# Design review: a minibinder against FlgB

The target is the flagellar basal body rod protein FlgB, from unclassified Gammaproteobacteria.

Target sequence: MDSIIGNVTSTLISKALDVVSLEHKAIANNIANVDTQNYRAVHVDFDTVFSSISDVVYSTDSEALSQAINSLDENNMPTVEELSAKVVLDSEMVKMTENTMRYQALIGFKKGLGALTGIAINGGRG

Starting binder sequence: MSSISSSSISSLSIEEKKRLFLQLVIRYIKAVANGDDDEDVLDRFSSEIKKVYDSIEETKRLL

Predicted starting complex, target first:
Amino acid sequence: MDSIIGNVTSTLISKALDVVSLEHKAIANNIANVDTQNYRAVHVDFDTVFSSISDVVYSTDSEALSQAINSLDENNMPTVEELSAKVVLDSEMVKMTENTMRYQALIGFKKGLGALTGIAINGGRG
Amino acid sequence: MSSISSSSISSLSIEEKKRLFLQLVIRYIKAVANGDDDEDVLDRFSSEIKKVYDSIEETKRLL
Repeated sequence: MDSIIGNVTSTLISKALDVVSLEHKAIANNIANVDTQNYRAVHVDFDTVFSSISDVVYSTDSEALSQAINSLDENNMPTVEELSAKVVLDSEMVKMTENTMRYQALIGFKKGLGALTGIAINGGRG
Repeated sequence: MSSISSSSISSLSIEEKKRLFLQLVIRYIKAVANGDDDEDVLDRFSSEIKKVYDSIEETKRLL
């Protein structure tokens, strides 16, 4: 079994689950602050987190790819976008449902990929 | 969506196959994140991931 593929894949899925968990917490905080006058809604930008990884995947250096993926666990916090001056509760409730579905789909992918490849894929923090 | 042929995969070096595998994983994750999680689309990604993984394992046995 190629440990590079297993380790990098496990890290990718773990990072995706972590970003989705951070977004869930951000949405929960937005909802909790619906009546807070100076509160600015926060947002985790999933595409920005993975755009740098997508660029490095096209390089020929698999060590650079592993380093780029690992650095996302420590230093690449998603940009906080203040898209609205005020929390809109109905919108945040929809976002929470969508984010839960995204998390469940990623868990399903983790399980399916493990069964497909025989790789023990660990990830996600809750 | 055009599928990746087994003959095209087998002509790749082992490092190229590994990158293709990781590309497909990232594309699957992005499809889920963007709401493009149609069961047929995700099944095709899973099938292509398996083709590339099997080719990697076959190449390792020849090394």

All structures and binding effects described here are computed rather than measured, and they may be mistaken.

## Step 1: Positions 15, 21 and 22

The binder's second helix receives glutamine in place of Glu15, asparagine in place of Phe21 and alanine in place of Leu22. Glu15 hydrogen-bonds to target Ser62, while Phe21 and Leu22 rest against target Ile5 and Val8, respectively.

Predicted affinity decreases sharply, and the starting design remains the parent sequence. No reliable binding arrangement emerges. Lost hydrophobic cover is a plausible cause, though the mutations cannot be judged separately.

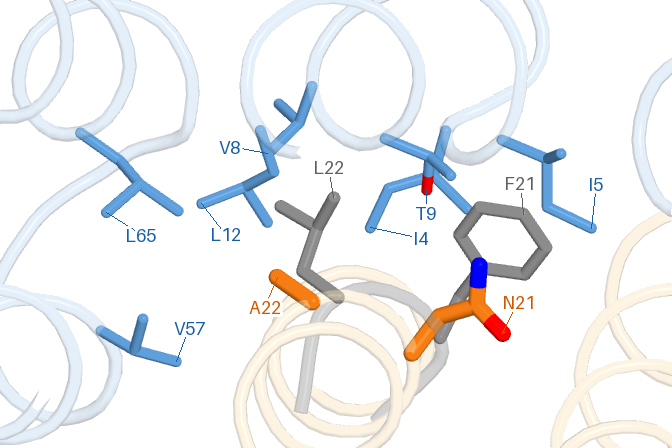
Alanine in place of Leu22 and asparagine in place of Phe21, with old side chains gray, new ones orange and target residues, including Ile5 and Val8, blue. Dashes in these pictures mark polar contacts in a single prediction; only those that persist from model to model count as bonds in the text.

## Step 2: Position 57

Lysine in place of Glu57 reverses a charge on the third helix that only grazes target Asp2.

Predicted affinity is essentially unchanged, so the parent sequence stays. Despite its complementary charge, the lysine finds no lasting partner.

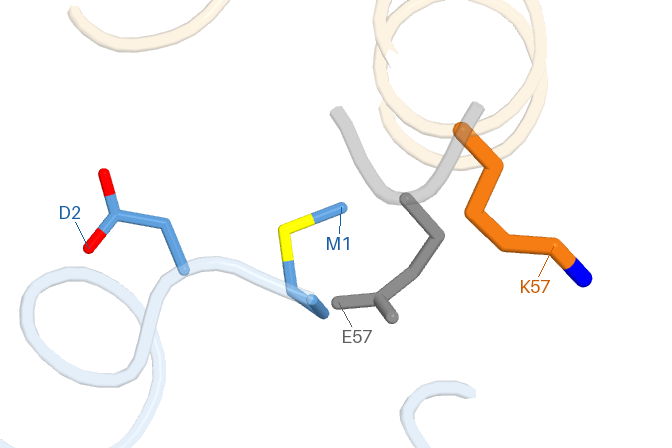
Lysine in place of Glu57, near target Met1 and Asp2.

## Step 3: Position 19

This step puts asparagine in place of Arg19, which hydrogen-bonds to the backbone of target Val57 and Thr60.

With predicted affinity about level, the mutation is dropped. Asparagine bonds to the backbone of target Ser59 and Thr60, apparently an even trade.

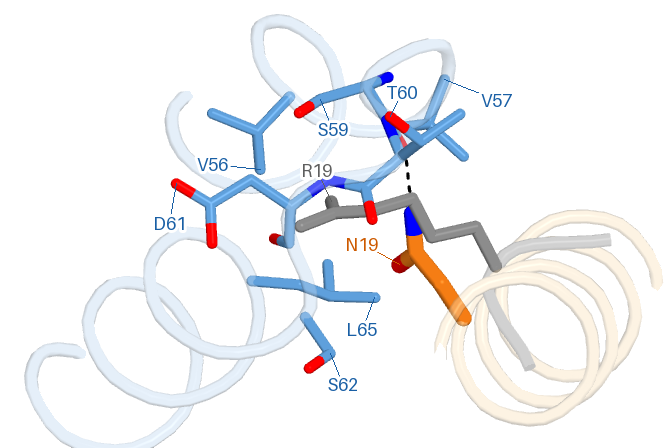
Asparagine in place of Arg19, beside target Val57, Ser59 and Thr60.

## Step 4: Position 28

Phenylalanine in place of Tyr28 removes the hydroxyl from a ring lying against target Phe109.

Predicted affinity holds steady, and tyrosine stays. The new ring meets the same partner, suggesting that the hydroxyl contributes little.

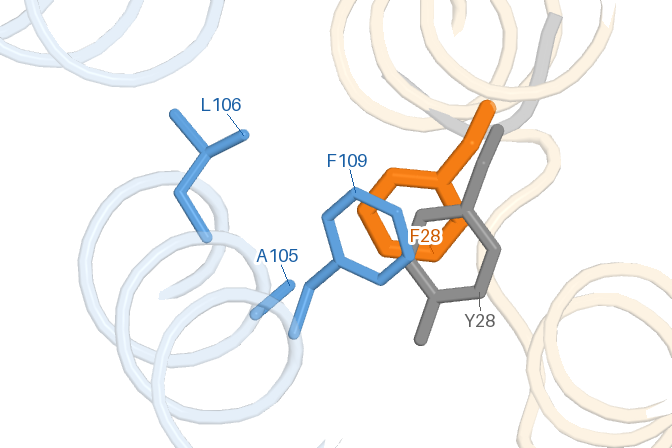
Phenylalanine in place of Tyr28, with target Ala105, Leu106 and Phe109.

## Step 5: Position 29

The mutation is tyrosine in place of Ile29, which sits among target Leu12, Ala16, Phe46, Leu106 and Phe109.

A large decrease in predicted affinity follows, and isoleucine is retained. The variant cannot be placed confidently on the target. This hydrophobic pocket probably lacks room for a bulky ring with a polar tip.

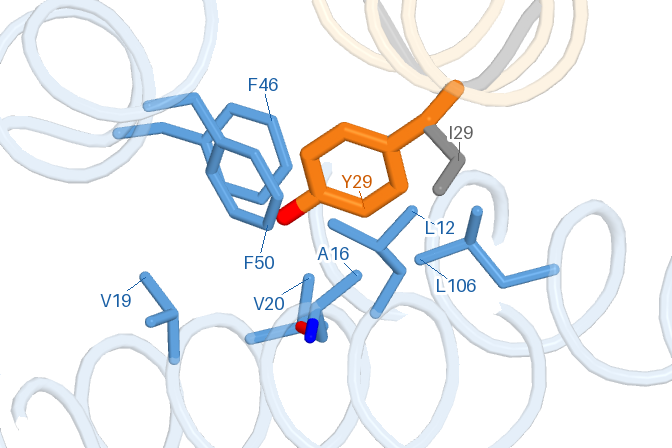
Tyrosine in place of Ile29, overlaid on the parent's pose among target Leu12, Ala16, Phe46 and Leu106.

## Step 6: Position 34

Arginine in place of Asn34 brings a positive charge to a position that brushes target Asp47.

Predicted affinity hardly moves, and the parent sequence stands. Arginine also makes only glancing contact, with no salt bridge.

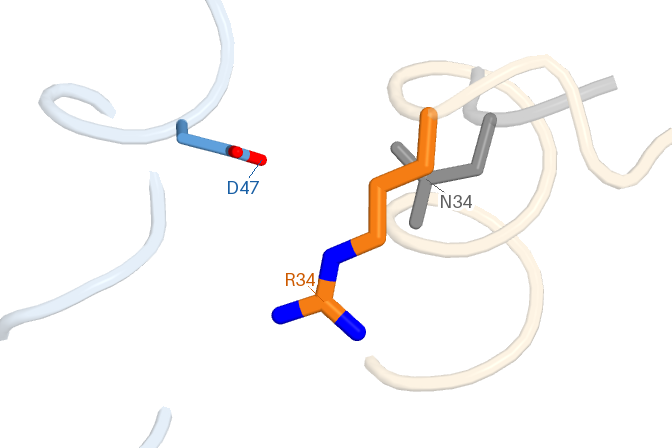
Arginine in place of Asn34, near target Asp47.

## Step 7: Positions 18, 30 and 57

This step combines methionine in place of Lys18, leucine in place of Lys30 and leucine in place of Glu57. Lys18 forms a salt bridge with target Asp2 and touches Ile5, Lys30 lies against target Phe50, and Glu57 skims Asp2.

There is no appreciable change in predicted affinity, and none is kept. Met18 contacts target Ile4 and Ile5, Leu30 still meets Phe50, and Leu57 has no stable partner. The salt bridge seems dispensable, or nonpolar contact offsets its loss.

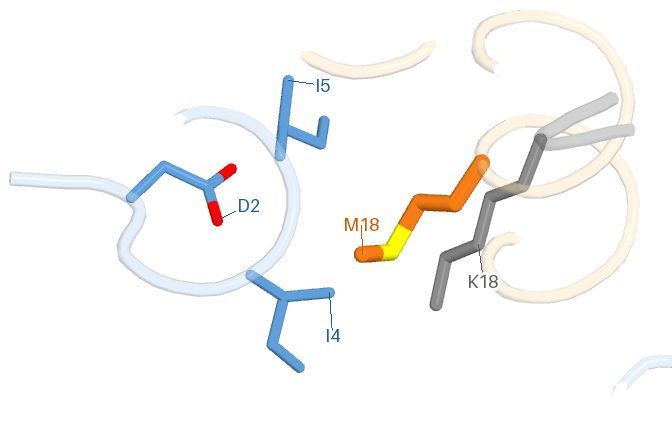
Methionine in place of Lys18, with target Asp2, Ile4 and Ile5.

## Step 8: Positions 23, 30 and 49

The binder takes glutamate in place of Gln23, glutamine in place of Lys30 and phenylalanine in place of Ile49. The old residues touch target Val57, Phe50 and Phe109, respectively.

Predicted affinity remains similar, leaving the parent sequence as it is. Glu23 loses steady contact, Gln30 keeps target Phe50, and Phe49 reaches target Leu113 as well as Phe109. Gains and losses may cancel.

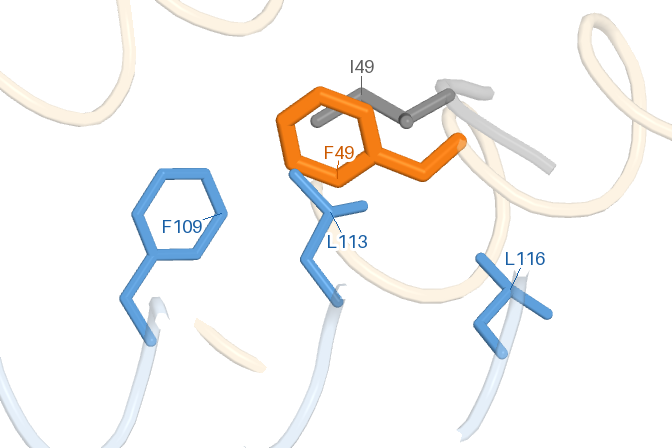
Phenylalanine in place of Ile49, with target Phe109, Leu113 and Leu116.

## Step 9: Position 60

Near the binder's C-terminus comes proline in place of Lys60, which leans on target Asp2.

The effect on predicted affinity is negligible, and lysine stays. Proline gives up the contact, which appears unimportant, and its tendency to break helices may matter little so near the chain's end.

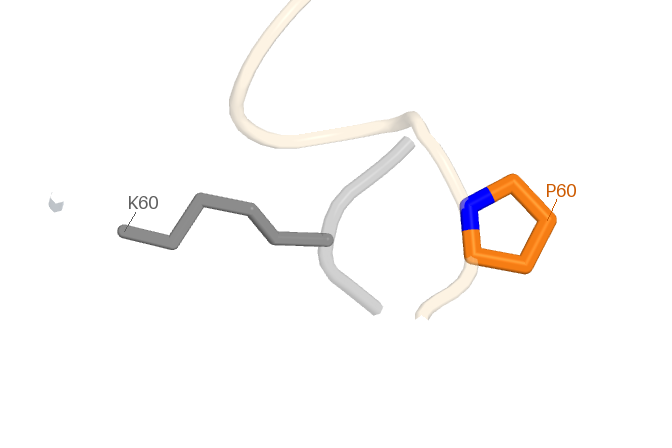
Proline in place of Lys60, with the old binder overlaid on the new pose and no target residue near enough to draw.

## Step 10: Positions 25, 50 and 53

The mutations are tyrosine in place of Val25, glutamate in place of Lys50 and histidine in place of Tyr53. Val25 contacts target Thr9 and Phe109, and Lys50 contacts target Leu116. Tyr53 rests on target Thr117 and hydrogen-bonds to its backbone.

Predicted affinity decreases, so the set is discarded. Tyr25 adds a backbone hydrogen bond to target Thr9 and reaches Leu12 and Leu113. Glu50 nearly leaves target Leu116, while His53 shifts onto it. Binder Ile29 loses target Phe46 and Leu106, so Tyr25 may be wedging the helix outward, although no single mutation can be blamed.

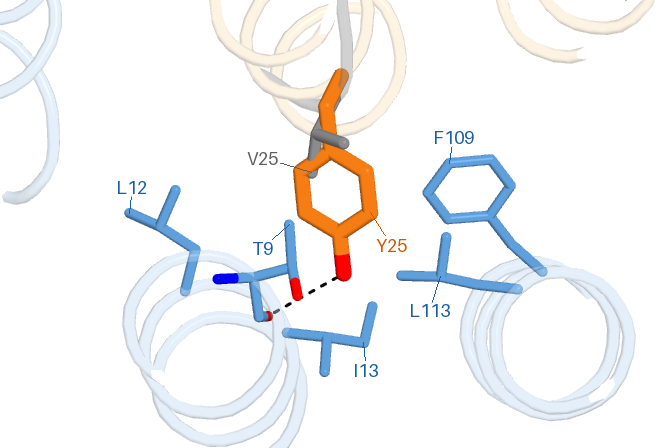
Tyrosine in place of Val25, among target Thr9, Leu12, Phe109 and Leu113.

## Step 11: Position 46

The binder's third helix receives phenylalanine in place of Ser46, which scarcely reaches target Leu116.

Predicted affinity increases greatly, and this variant becomes the parent sequence. The ring covers target Phe109, Gly112, Leu113 and Leu116. Because glycine has no side chain, Gly112 likely leaves a hollow with hydrophobic walls that a ring can fill and serine cannot. Binder Tyr53 loses its hydrogen bond to target Thr117 but gains contact with Leu116.

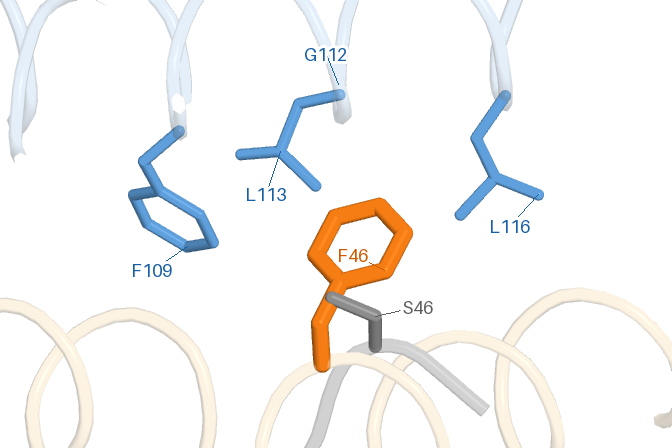
Phenylalanine in place of Ser46, with target Phe109, Gly112, Leu113 and Leu116.

## Step 12: Positions 22, 46 and 56

The binder now takes histidine in place of Leu22, tryptophan in place of Phe46 and phenylalanine in place of Ile56. Leu22 touches target Val8, Phe46 covers the patch around target Gly112, and Ile56 only grazes target Ile5 in this parent.

An increase in predicted affinity carries all three into the parent sequence. His22 keeps Val8, adds target Ile5 and hydrogen-bonds to its backbone. Trp46 covers the same patch as before, and Phe56 settles against Ile5. Fuller enclosure of Ile5 may explain the gain, but this step does not separate the contributions.

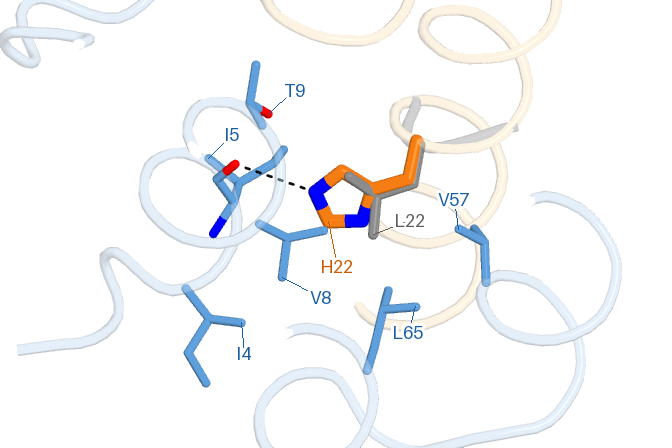
Histidine in place of Leu22, with target Ile5, Val8 and Thr9.

## Step 13: Position 22

Leucine in place of His22 restores the starting residue where histidine touches target Ile5 and Val8 and bonds to the Ile5 backbone.

The reversal decreases predicted affinity, so histidine stays. Leucine contacts only Val8, while binder Phe21 loses target Thr9 and binder Tyr53 loses Ile5. This isolates a benefit from His22 in this parent, probably because it combines packing with a hydrogen bond that leucine cannot form.

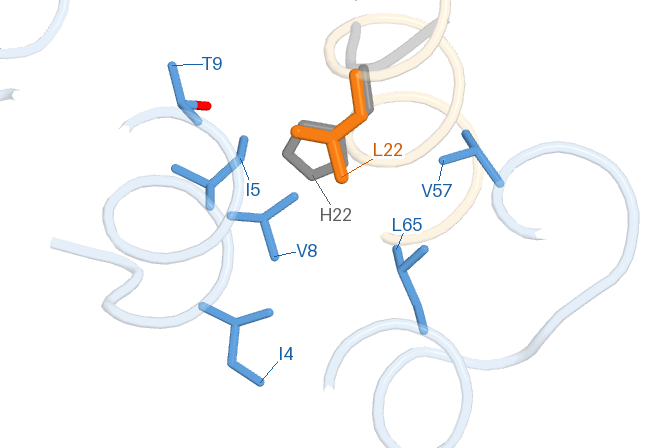
Leucine in place of His22, with target Ile5, Val8 and Thr9.

## Step 14: Positions 18, 53 and 56

This step tries arginine in place of Lys18, isoleucine in place of Tyr53 and leucine in place of Phe56. Lys18 now just brushes target Ile5, Tyr53 spans target Ile5, Leu116 and Thr117, and Phe56 lies against Ile5.

Predicted affinity decreases steeply, and the parent sequence is kept. Arg18 forms a salt bridge with target Asp2 and Leu56 still touches Ile5, but Ile53 no longer reaches Ile5 and binder His22 loses its hydrogen bond. The missing rings plausibly outweigh the added charge pair.

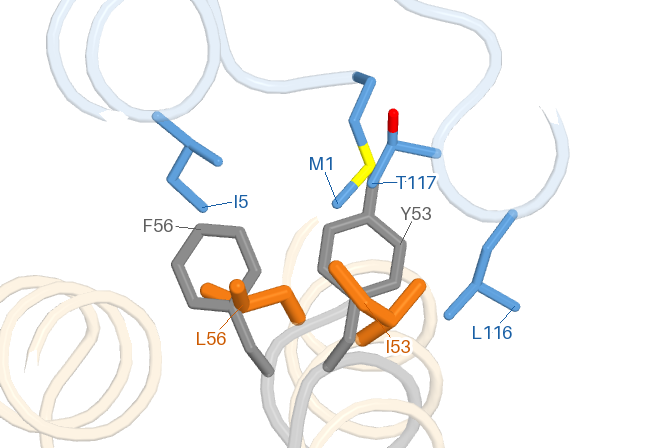
Isoleucine in place of Tyr53 and leucine in place of Phe56, with target Ile5, Leu116 and Thr117.

## Step 15: Position 53

The sole mutation is leucine in place of Tyr53, whose side chain links target Ile5 with Leu116 and Thr117.

The result is a large decrease in predicted affinity, and tyrosine remains. Leucine keeps Leu116 and Thr117 but misses Ile5. Binder His22 also lets go of Ile5, and binder Val25 loses target Leu113. Tyrosine's reach seems to matter more than hydrophobicity alone.

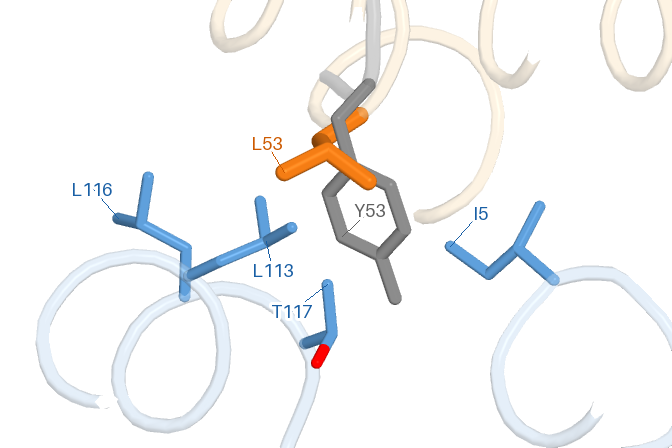
Leucine in place of Tyr53, with target Ile5, Leu113, Leu116 and Thr117.

## Step 16: Position 21

Glutamine in place of Phe21 puts an amide where a ring contacts target Ile5 and Thr9.

Predicted affinity decreases strongly, and the mutation is set aside. Glutamine touches target Ile4 and Ile5 but not Thr9, and binder His22 loses its hold on Ile5. The ring probably both buries nonpolar surface and keeps its neighbor aligned.

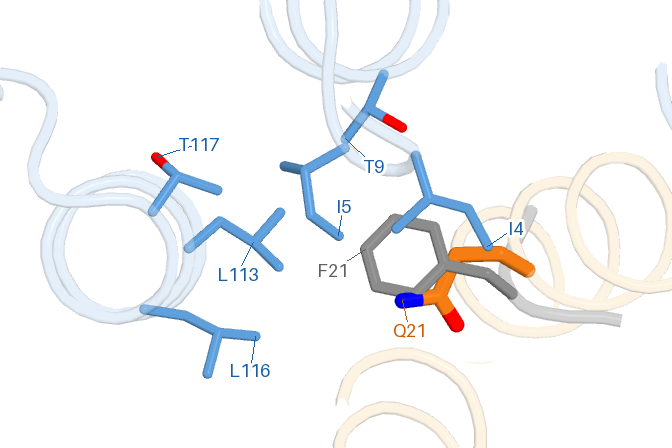
Glutamine in place of Phe21, with target Ile4, Ile5 and Thr9.

## Step 17: Positions 18, 21 and 28

Here glutamine in place of Phe21 is joined by isoleucine in place of Lys18 and tryptophan in place of Tyr28. Phe21 meets target Ile5 and Thr9, Lys18 skims Ile5, and Tyr28 rests on target Phe109.

The combination greatly decreases predicted affinity and is not adopted. No dependable pose is available to interpret. Gln21 alone is costly enough to account for a large loss, so the other mutations' effects remain unknown.

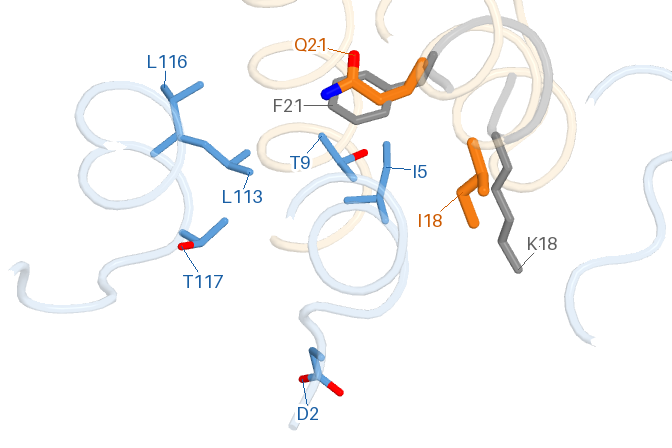
Glutamine in place of Phe21 and isoleucine in place of Lys18, with target Asp2, Ile5 and Thr9.

## Step 18: Position 56

Aspartate in place of Phe56 exchanges a ring lying against target Ile5 for a short, charged side chain.

Predicted affinity decreases by a wide margin, and phenylalanine stays. Aspartate makes no persistent contact, and binder His22 again loses its hydrogen bond. A carboxylate is presumably a poor cover for hydrophobic Ile5.

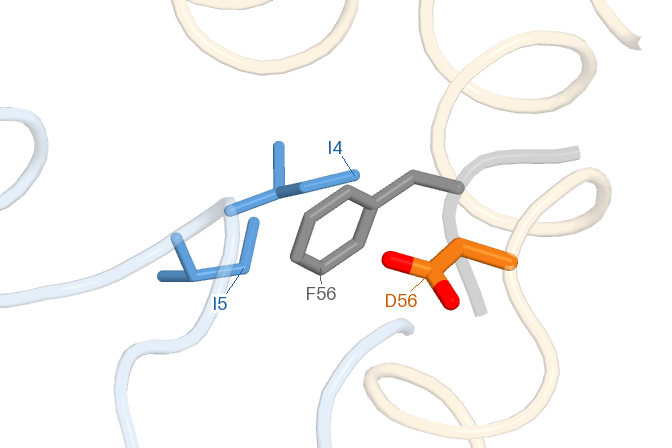
Aspartate in place of Phe56, near target Ile4 and Ile5.

## The resulting design

The best design is the parent sequence from step 12, carrying histidine in place of Leu22, tryptophan in place of Ser46 and phenylalanine in place of Ile56. Its predicted affinity is far above the starting design's, and its interface is modelled with confidence.

Final binder sequence: MSSISSSSISSLSIEEKKRLFHQLVIRYIKAVANGDDDEDVLDRFWSEIKKVYDSFEETKRLL

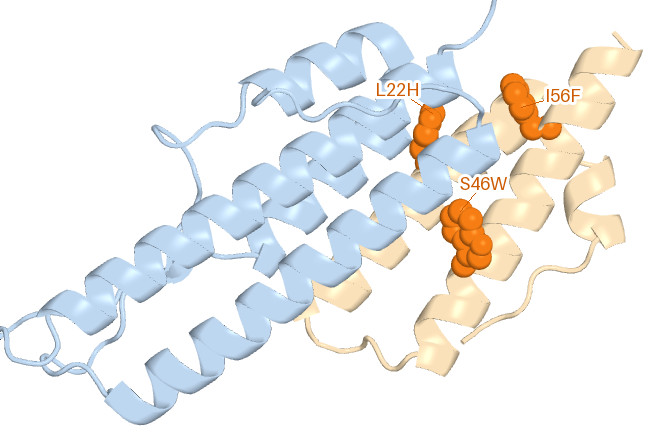
The final complex, with the target pale blue, the binder pale orange and side chains that differ from the start as orange spheres.

## What this target wants from a binder

The predictions favor a largely hydrophobic face on the binder's second and third helices. The clearest gain comes from an aromatic residue, phenylalanine or tryptophan, at binder position 46, over target Phe109, Gly112, Leu113 and Leu116.

Around target Ile5, they favor a cluster of binder rings: Phe21, His22 with its hydrogen bond to the target backbone, Phe56, and Tyr53, which also reaches target Leu116 and Thr117. At binder position 29, isoleucine suits the pocket by target Ala16 and Leu106, while position 28 accepts either tyrosine or phenylalanine against target Phe109.

The predictions argue against tyrosine at binder position 29, leucine at 53, and polar replacements such as glutamine at 21 or aspartate at 56. Extra bulk at 25 is suspect but untested alone. Changing charges at binder positions 19, 34, 57 and 60 does little for predicted affinity, so well-fitted nonpolar and aromatic contacts deserve priority.